# A nanobody against a putative alpha-L-glutamate ligase

An arginine, with a flat, charged tip on a long aliphatic stem, can pair with a carboxylate, donate hydrogen bonds or lie against a nonpolar group. One such residue stood on a strand at the edge of this site on a putative alpha-L-glutamate ligase, facing a 122-residue nanobody. All structures and changes in binding described here were computed, and none was measured.

Target sequence: MKTFDHLSVIGLREWVALPDLGVAGLRAKIDTGASTSSLHATDVETFERDGQPWVRFTAHLGTVVQLRHRRCEAPLVTRKTIKSSNGHAQVRYVIRTALALGDRVWEVEFTLACRKAMRYRLLLGSKALIHGQLVVNPGLKYVQDKPAFPATLSPVTGAA

Starting nanobody: QVQLVESGGGSVQPGGSLRLSCVVSGYTSNIFFMGWFRQVPGKGLEWVSGIEVQFGDTYYADSVKGRFTISQDNAKNTVYLQMNSLKPEDTAMYYCAALAPYSSRRGRYSYWGKGTQVTVSS

Numbering runs sequentially along each chain and follows no antibody scheme. The nanobody's CDR2 met target Arg68 and Arg70, CDR1 covered the region around target Gly22, and CDR3 reached target Asp20. Each candidate was made from the best design so far, the parent sequence, and compared with it.

## The arginine strand and the nonpolar patch

The first candidate changed Phe55 to Asp in CDR2, where the ring had rested against target Arg68. This variant was predicted to engage the target far less strongly than the parent did, and no reliable complex emerged. A carboxylate might seem a natural partner for arginine, but the position probably needed nonpolar surface, and binder Asp57 already paired with Arg68.

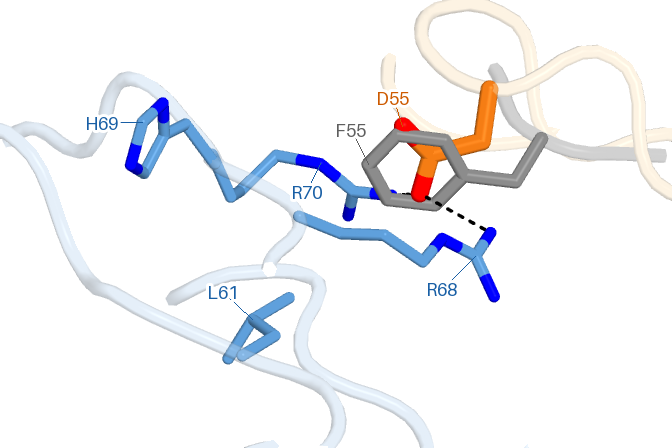
Phe55 to Asp near target Arg68 and Arg70, with the old side chain gray, the new one orange and target residues blue. Dashes in these pictures mark polar contacts in a single prediction; the description keeps to bonds found in a majority of the models.

In CDR1, Phe33 to Leu replaced a ring that touched target Gly22, Ala24, Phe149 and Pro150. The substitution had little effect on predicted binding and was not retained. Leucine kept only the Pro150 contact, while binder Tyr109 gained a hydrogen bond to that proline's backbone. A smaller hydrophobic group was apparently tolerable.

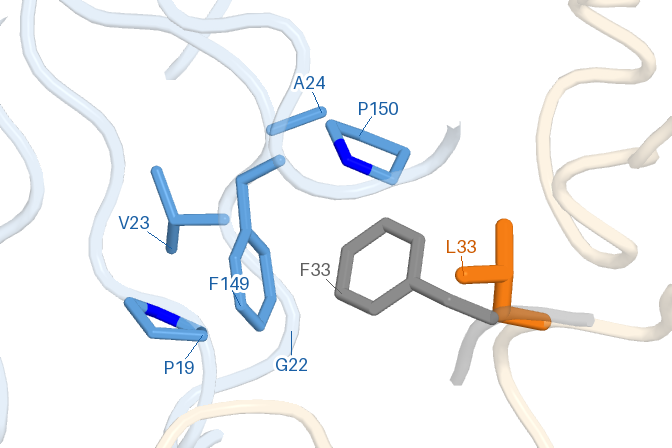
Phe33 to Leu beside target Gly22, Ala24, Phe149 and Pro150.

Phe33 to Asp was then combined with Phe55 to His, altering the side chains on that patch and on target Arg68. Afterward the computed affinity was much lower, and the nanobody could not be placed with confidence. Burying a charge among nonpolar groups was a plausible cost, although the two effects could not be separated.

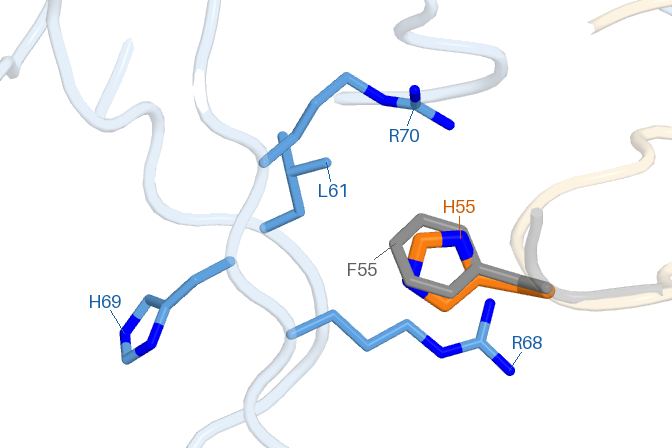
Phe55 to His, laid onto the parent's pose, near target Arg68 and Arg70.

Another candidate joined Gln54 to Gly with Ala100 to Pro. The CDR2 glutamine had lain against target Arg70 and hydrogen-bonded to it, whereas the CDR3 alanine had no lasting contact. The variant engaged the target far more weakly in the prediction, with no dependable binding geometry. Glycine removed an arginine partner and proline restricted the backbone, so either might have been responsible.

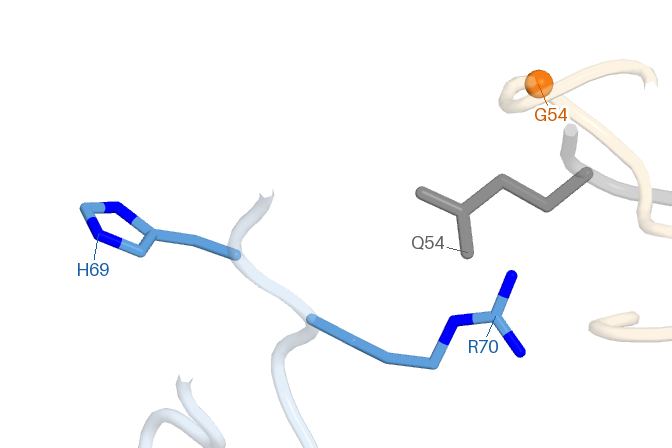
Gln54 to Gly next to target His69 and Arg70.

## Around target Asp20 and Gly22

Asn30 to Ser, at a CDR1 position without steady contact, came with Arg106 to Ser in CDR3, where the arginine had formed a salt bridge with target Glu107. Together they improved predicted binding, and this became the parent sequence. Ser30 stayed clear of the target, Ser106 hydrogen-bonded to target Asp20, and binder Tyr102 gained a bond to the backbone of target Glu73. These short-range bonds may have outweighed the salt bridge, though neither substitution was tested alone.

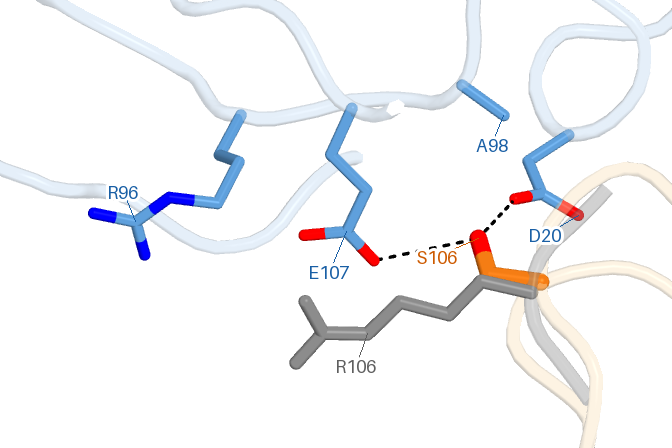
Arg106 to Ser near target Asp20 and Glu107.

Phe32 to Asp and Ser106 to Asn next replaced a CDR1 ring touching target Leu21, Gly22 and Arg70 and the hydroxyl bonded to Asp20. The expected affinity fell sharply, and modelling gave no trustworthy complex. Asp32 may have brought its charge too near target Asp20, or asparagine may have fitted poorly in the serine's place.

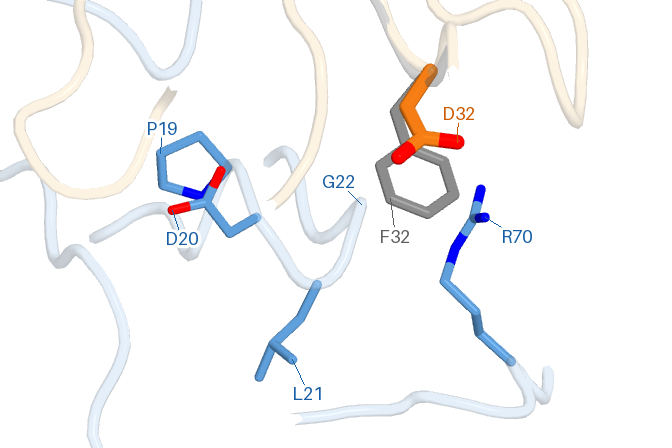
Phe32 to Asp, laid onto the parent's pose, near target Asp20, Leu21, Gly22 and Arg70.

Phe32 to Thr exchanged the same ring on Leu21, Gly22 and Arg70 for a small, neutral side chain. This variant was predicted to engage the target more strongly and was carried forward. Threonine retained the Gly22 contact and hydrogen-bonded to the backbone of target Pro19, while binder Phe55 now reached Arg70. The position seemed to reward a compact, uncharged hydrogen-bonding group over bulk.

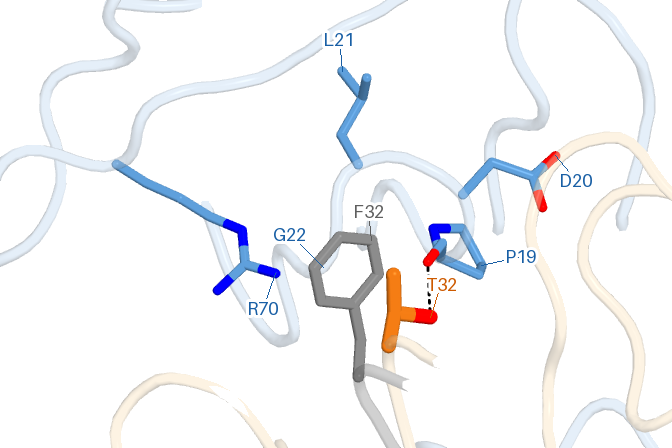
Phe32 to Thr beside target Pro19, Leu21, Gly22 and Arg70.

Thr32 to Phe was then paired with Gln54 to Glu, changing the residues bonded to target Pro19 and Arg70, respectively. The pair severely impaired modelled binding. Phe32 recovered its earlier contacts at the expense of the backbone bond, and Glu54 formed a salt bridge with Arg70. Losing threonine probably explained part of the decline, which the new ion pair did not offset.

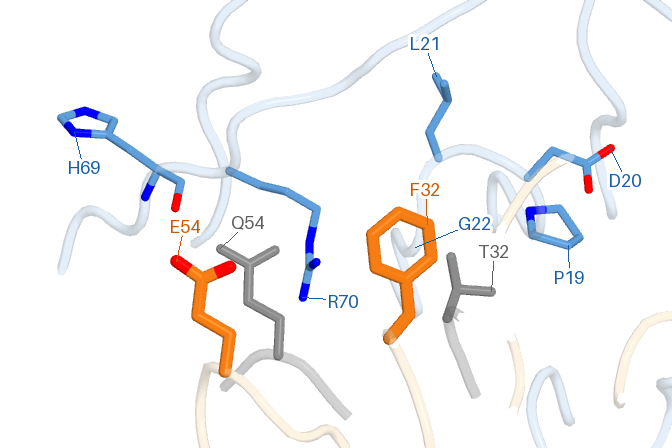
Thr32 to Phe and Gln54 to Glu near target Pro19, Gly22 and Arg70.

## The hydrophobic contacts of CDR2 and CDR1

The next candidate carried Phe55 to Leu and Tyr59 to Phe. The old side chains had touched the two target arginines and target Ala24, respectively. The predicted affinity was higher, and both substitutions entered the parent sequence. Each new residue kept its predecessor's partners, but binder Gln54 moved its hydrogen bond from Arg70 to the backbone of target Arg71. Leucine may have suited the arginine stems while allowing that adjustment.

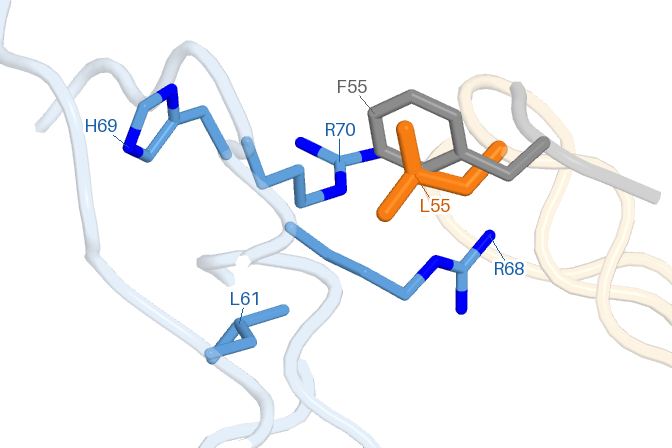
Phe55 to Leu beside target Arg68 and Arg70.

Phe33 to Tyr added a hydroxyl to a ring now seated against target Pro19, Gly22, Ala24 and Phe149. The variant was computed to engage the target far less strongly. Yet tyrosine kept most of that packing and hydrogen-bonded to the backbone of Gly22, Val23 and Ala24, so the contacts did not explain the result. Stripping water from these polar groups may have cost more than the bonds returned.

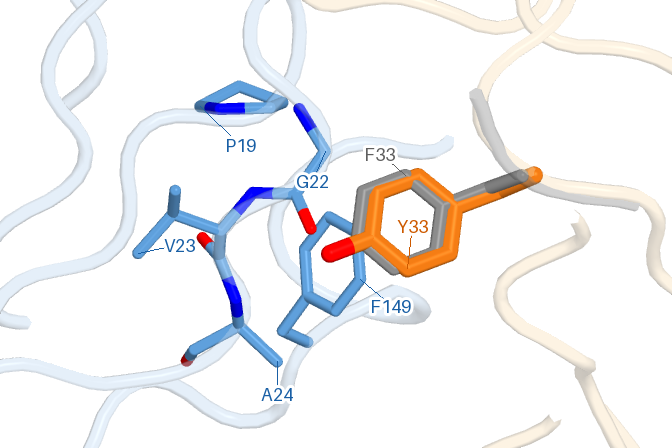
Phe33 to Tyr beside target Gly22, Val23, Ala24 and Phe149.

Leu55 to Phe restored the ring where leucine had contacted target Arg68 and Arg70. On its own, this substitution impaired predicted binding. Phenylalanine touched only Arg68, and binder Gln54 returned from the Arg71 backbone to Arg70. The comparison isolated a preference for leucine, perhaps because it let the neighboring glutamine reach the strand.

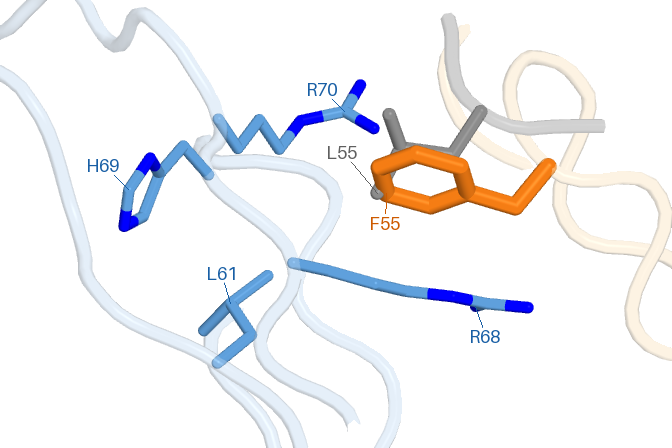
Leu55 to Phe beside target Arg68 and Arg70.

Gln54 to Glu and Leu55 to Phe together replaced the residue bonded to the target Arg71 backbone and the one spanning both arginines. The modelled affinity was lower than the parent's. Glu54 paired with Arg70, the backbone bond disappeared, and Phe55 again touched only Arg68. The decline resembled that from Phe55 alone, suggesting that the salt bridge added little.

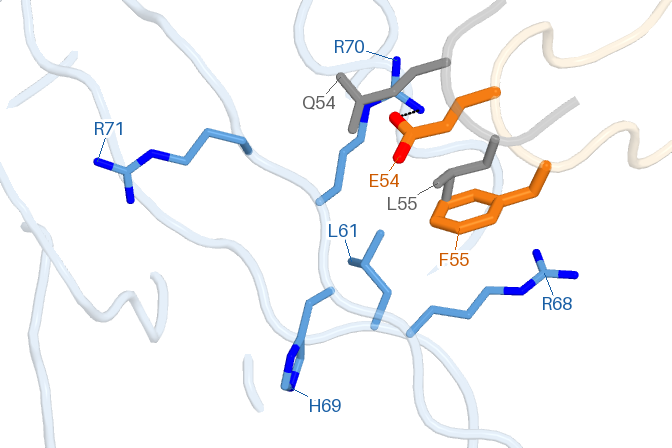
Gln54 to Glu and Leu55 to Phe near target Arg68, Arg70 and Arg71.

## The surroundings of target Arg70 and Ala24

Thr32 to Phe and Gln54 to Glu were combined again in the current parent, where the old residues bonded to the backbone of target Pro19 and Arg71. This variant was predicted to engage the target much less strongly, and its position was uncertain. Removing both backbone bonds at once was a possible cause.

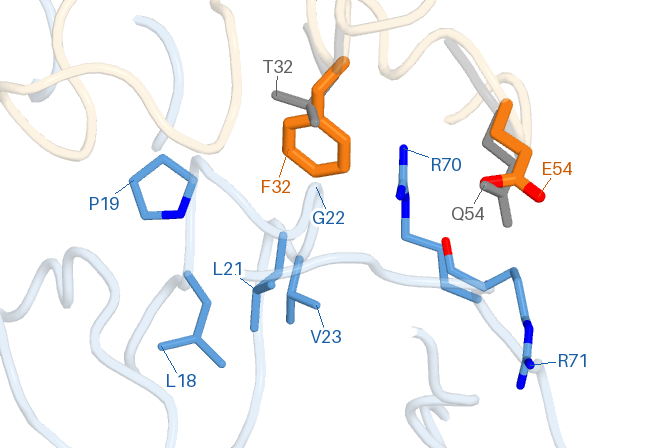
Thr32 to Phe and Gln54 to Glu, laid onto the parent's pose, near target Pro19, Gly22, Arg70 and Arg71.

Thr58 to Lys, at a CDR2 position with no persistent contact, accompanied Phe59 to Tyr, whose original ring touched target Ala24. The pair left computed binding essentially unchanged and was not adopted. Lys58 found no partner and Tyr59 still lay against Ala24, suggesting that either ring could serve.

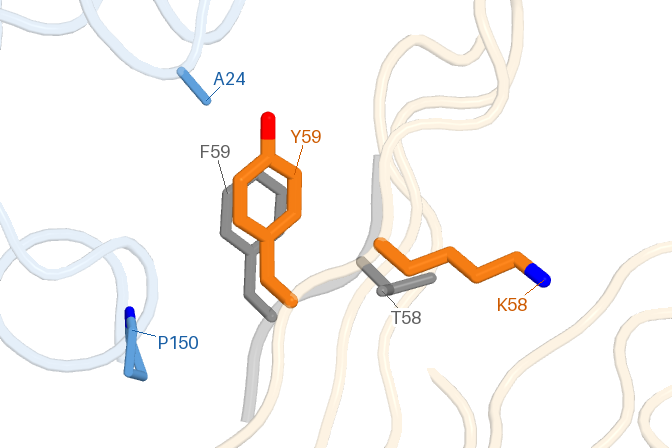
Thr58 to Lys and Phe59 to Tyr near target Ala24 and Pro150.

Glu52 to Asp shortened the CDR2 side chain that formed a salt bridge with target Arg70. The predicted affinity was then far lower. The salt bridge survived, but the nanobody shifted, and Thr32 and Gln54 lost their bonds to the target backbone. The shorter acid apparently reached its partner only by displacing the surrounding interface.

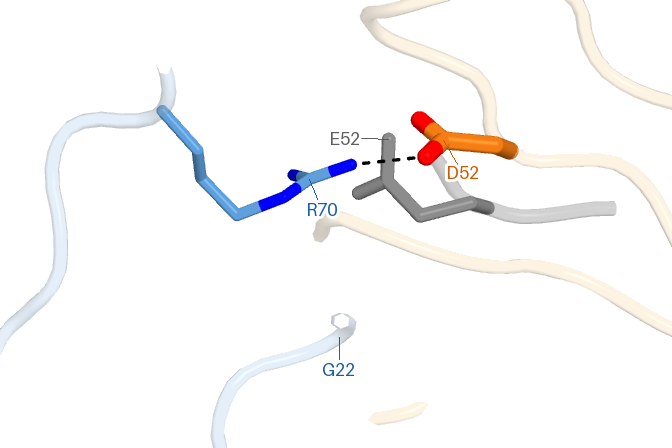
Glu52 to Asp near target Gly22 and Arg70.

Glu52 to Asp was also combined with Gln54 to Glu, altering both the Arg70 salt bridge and the bond to the Arg71 backbone. This greatly impaired expected binding and yielded no convincing complex. The shortened residue 52 could have sufficed, and a second acid offered no evident rescue.

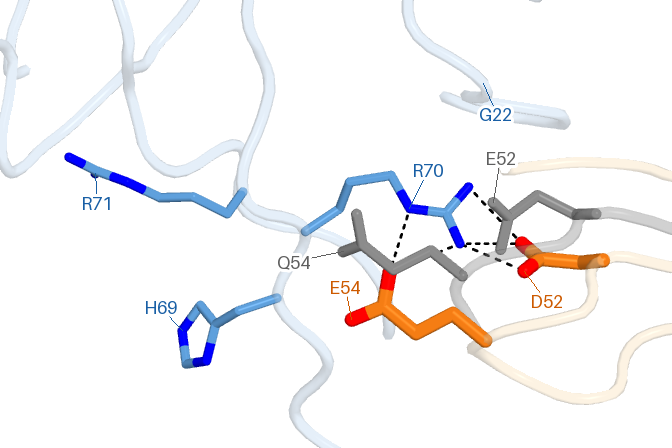
Glu52 to Asp and Gln54 to Glu near target Arg70 and Arg71.

## The interface as a whole

The best design carried Asn30 to Ser, Phe32 to Thr, Phe55 to Leu, Tyr59 to Phe and Arg106 to Ser. It was predicted to bind far better than the starting nanobody, with a confidently modelled interface.

Final nanobody: QVQLVESGGGSVQPGGSLRLSCVVSGYTSSITFMGWFRQVPGKGLEWVSGIEVQLGDTFYADSVKGRFTISQDNAKNTVYLQMNSLKPEDTAMYYCAALAPYSSRSGRYSYWGKGTQVTVSS

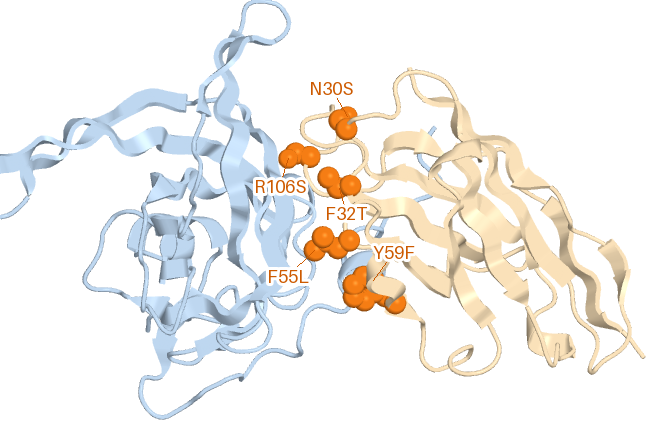
The final complex, with the target pale blue, the nanobody pale orange and side chains differing from the start as orange spheres.

Along the target's arginine strand, the predictions favored a full-length glutamate at binder position 52, a glutamine at 54 able to reach the backbone, and leucine at 55. Asp57, never varied, paired with target Arg68. Near target Pro19 and Gly22, they favored a small, neutral hydrogen-bonding threonine at 32 and a nonpolar side chain at 33, with either Phe or Tyr at 59 against target Ala24. In CDR3, target Asp20 was held by Ser106 and the backbone of the unvaried Tyr102 and Gly107.

The predictions argued against shortening Glu52, restoring a ring at 32 or 55, adding a hydroxyl at 33, and placing aspartate at 55. Acids at 32, 33 and 54 appeared only in unfavorable combinations, so their individual costs remained uncertain. Overall, the models favored side chains sized to preserve the hydrogen bonds to the target's backbone over those that merely added charge or contacts.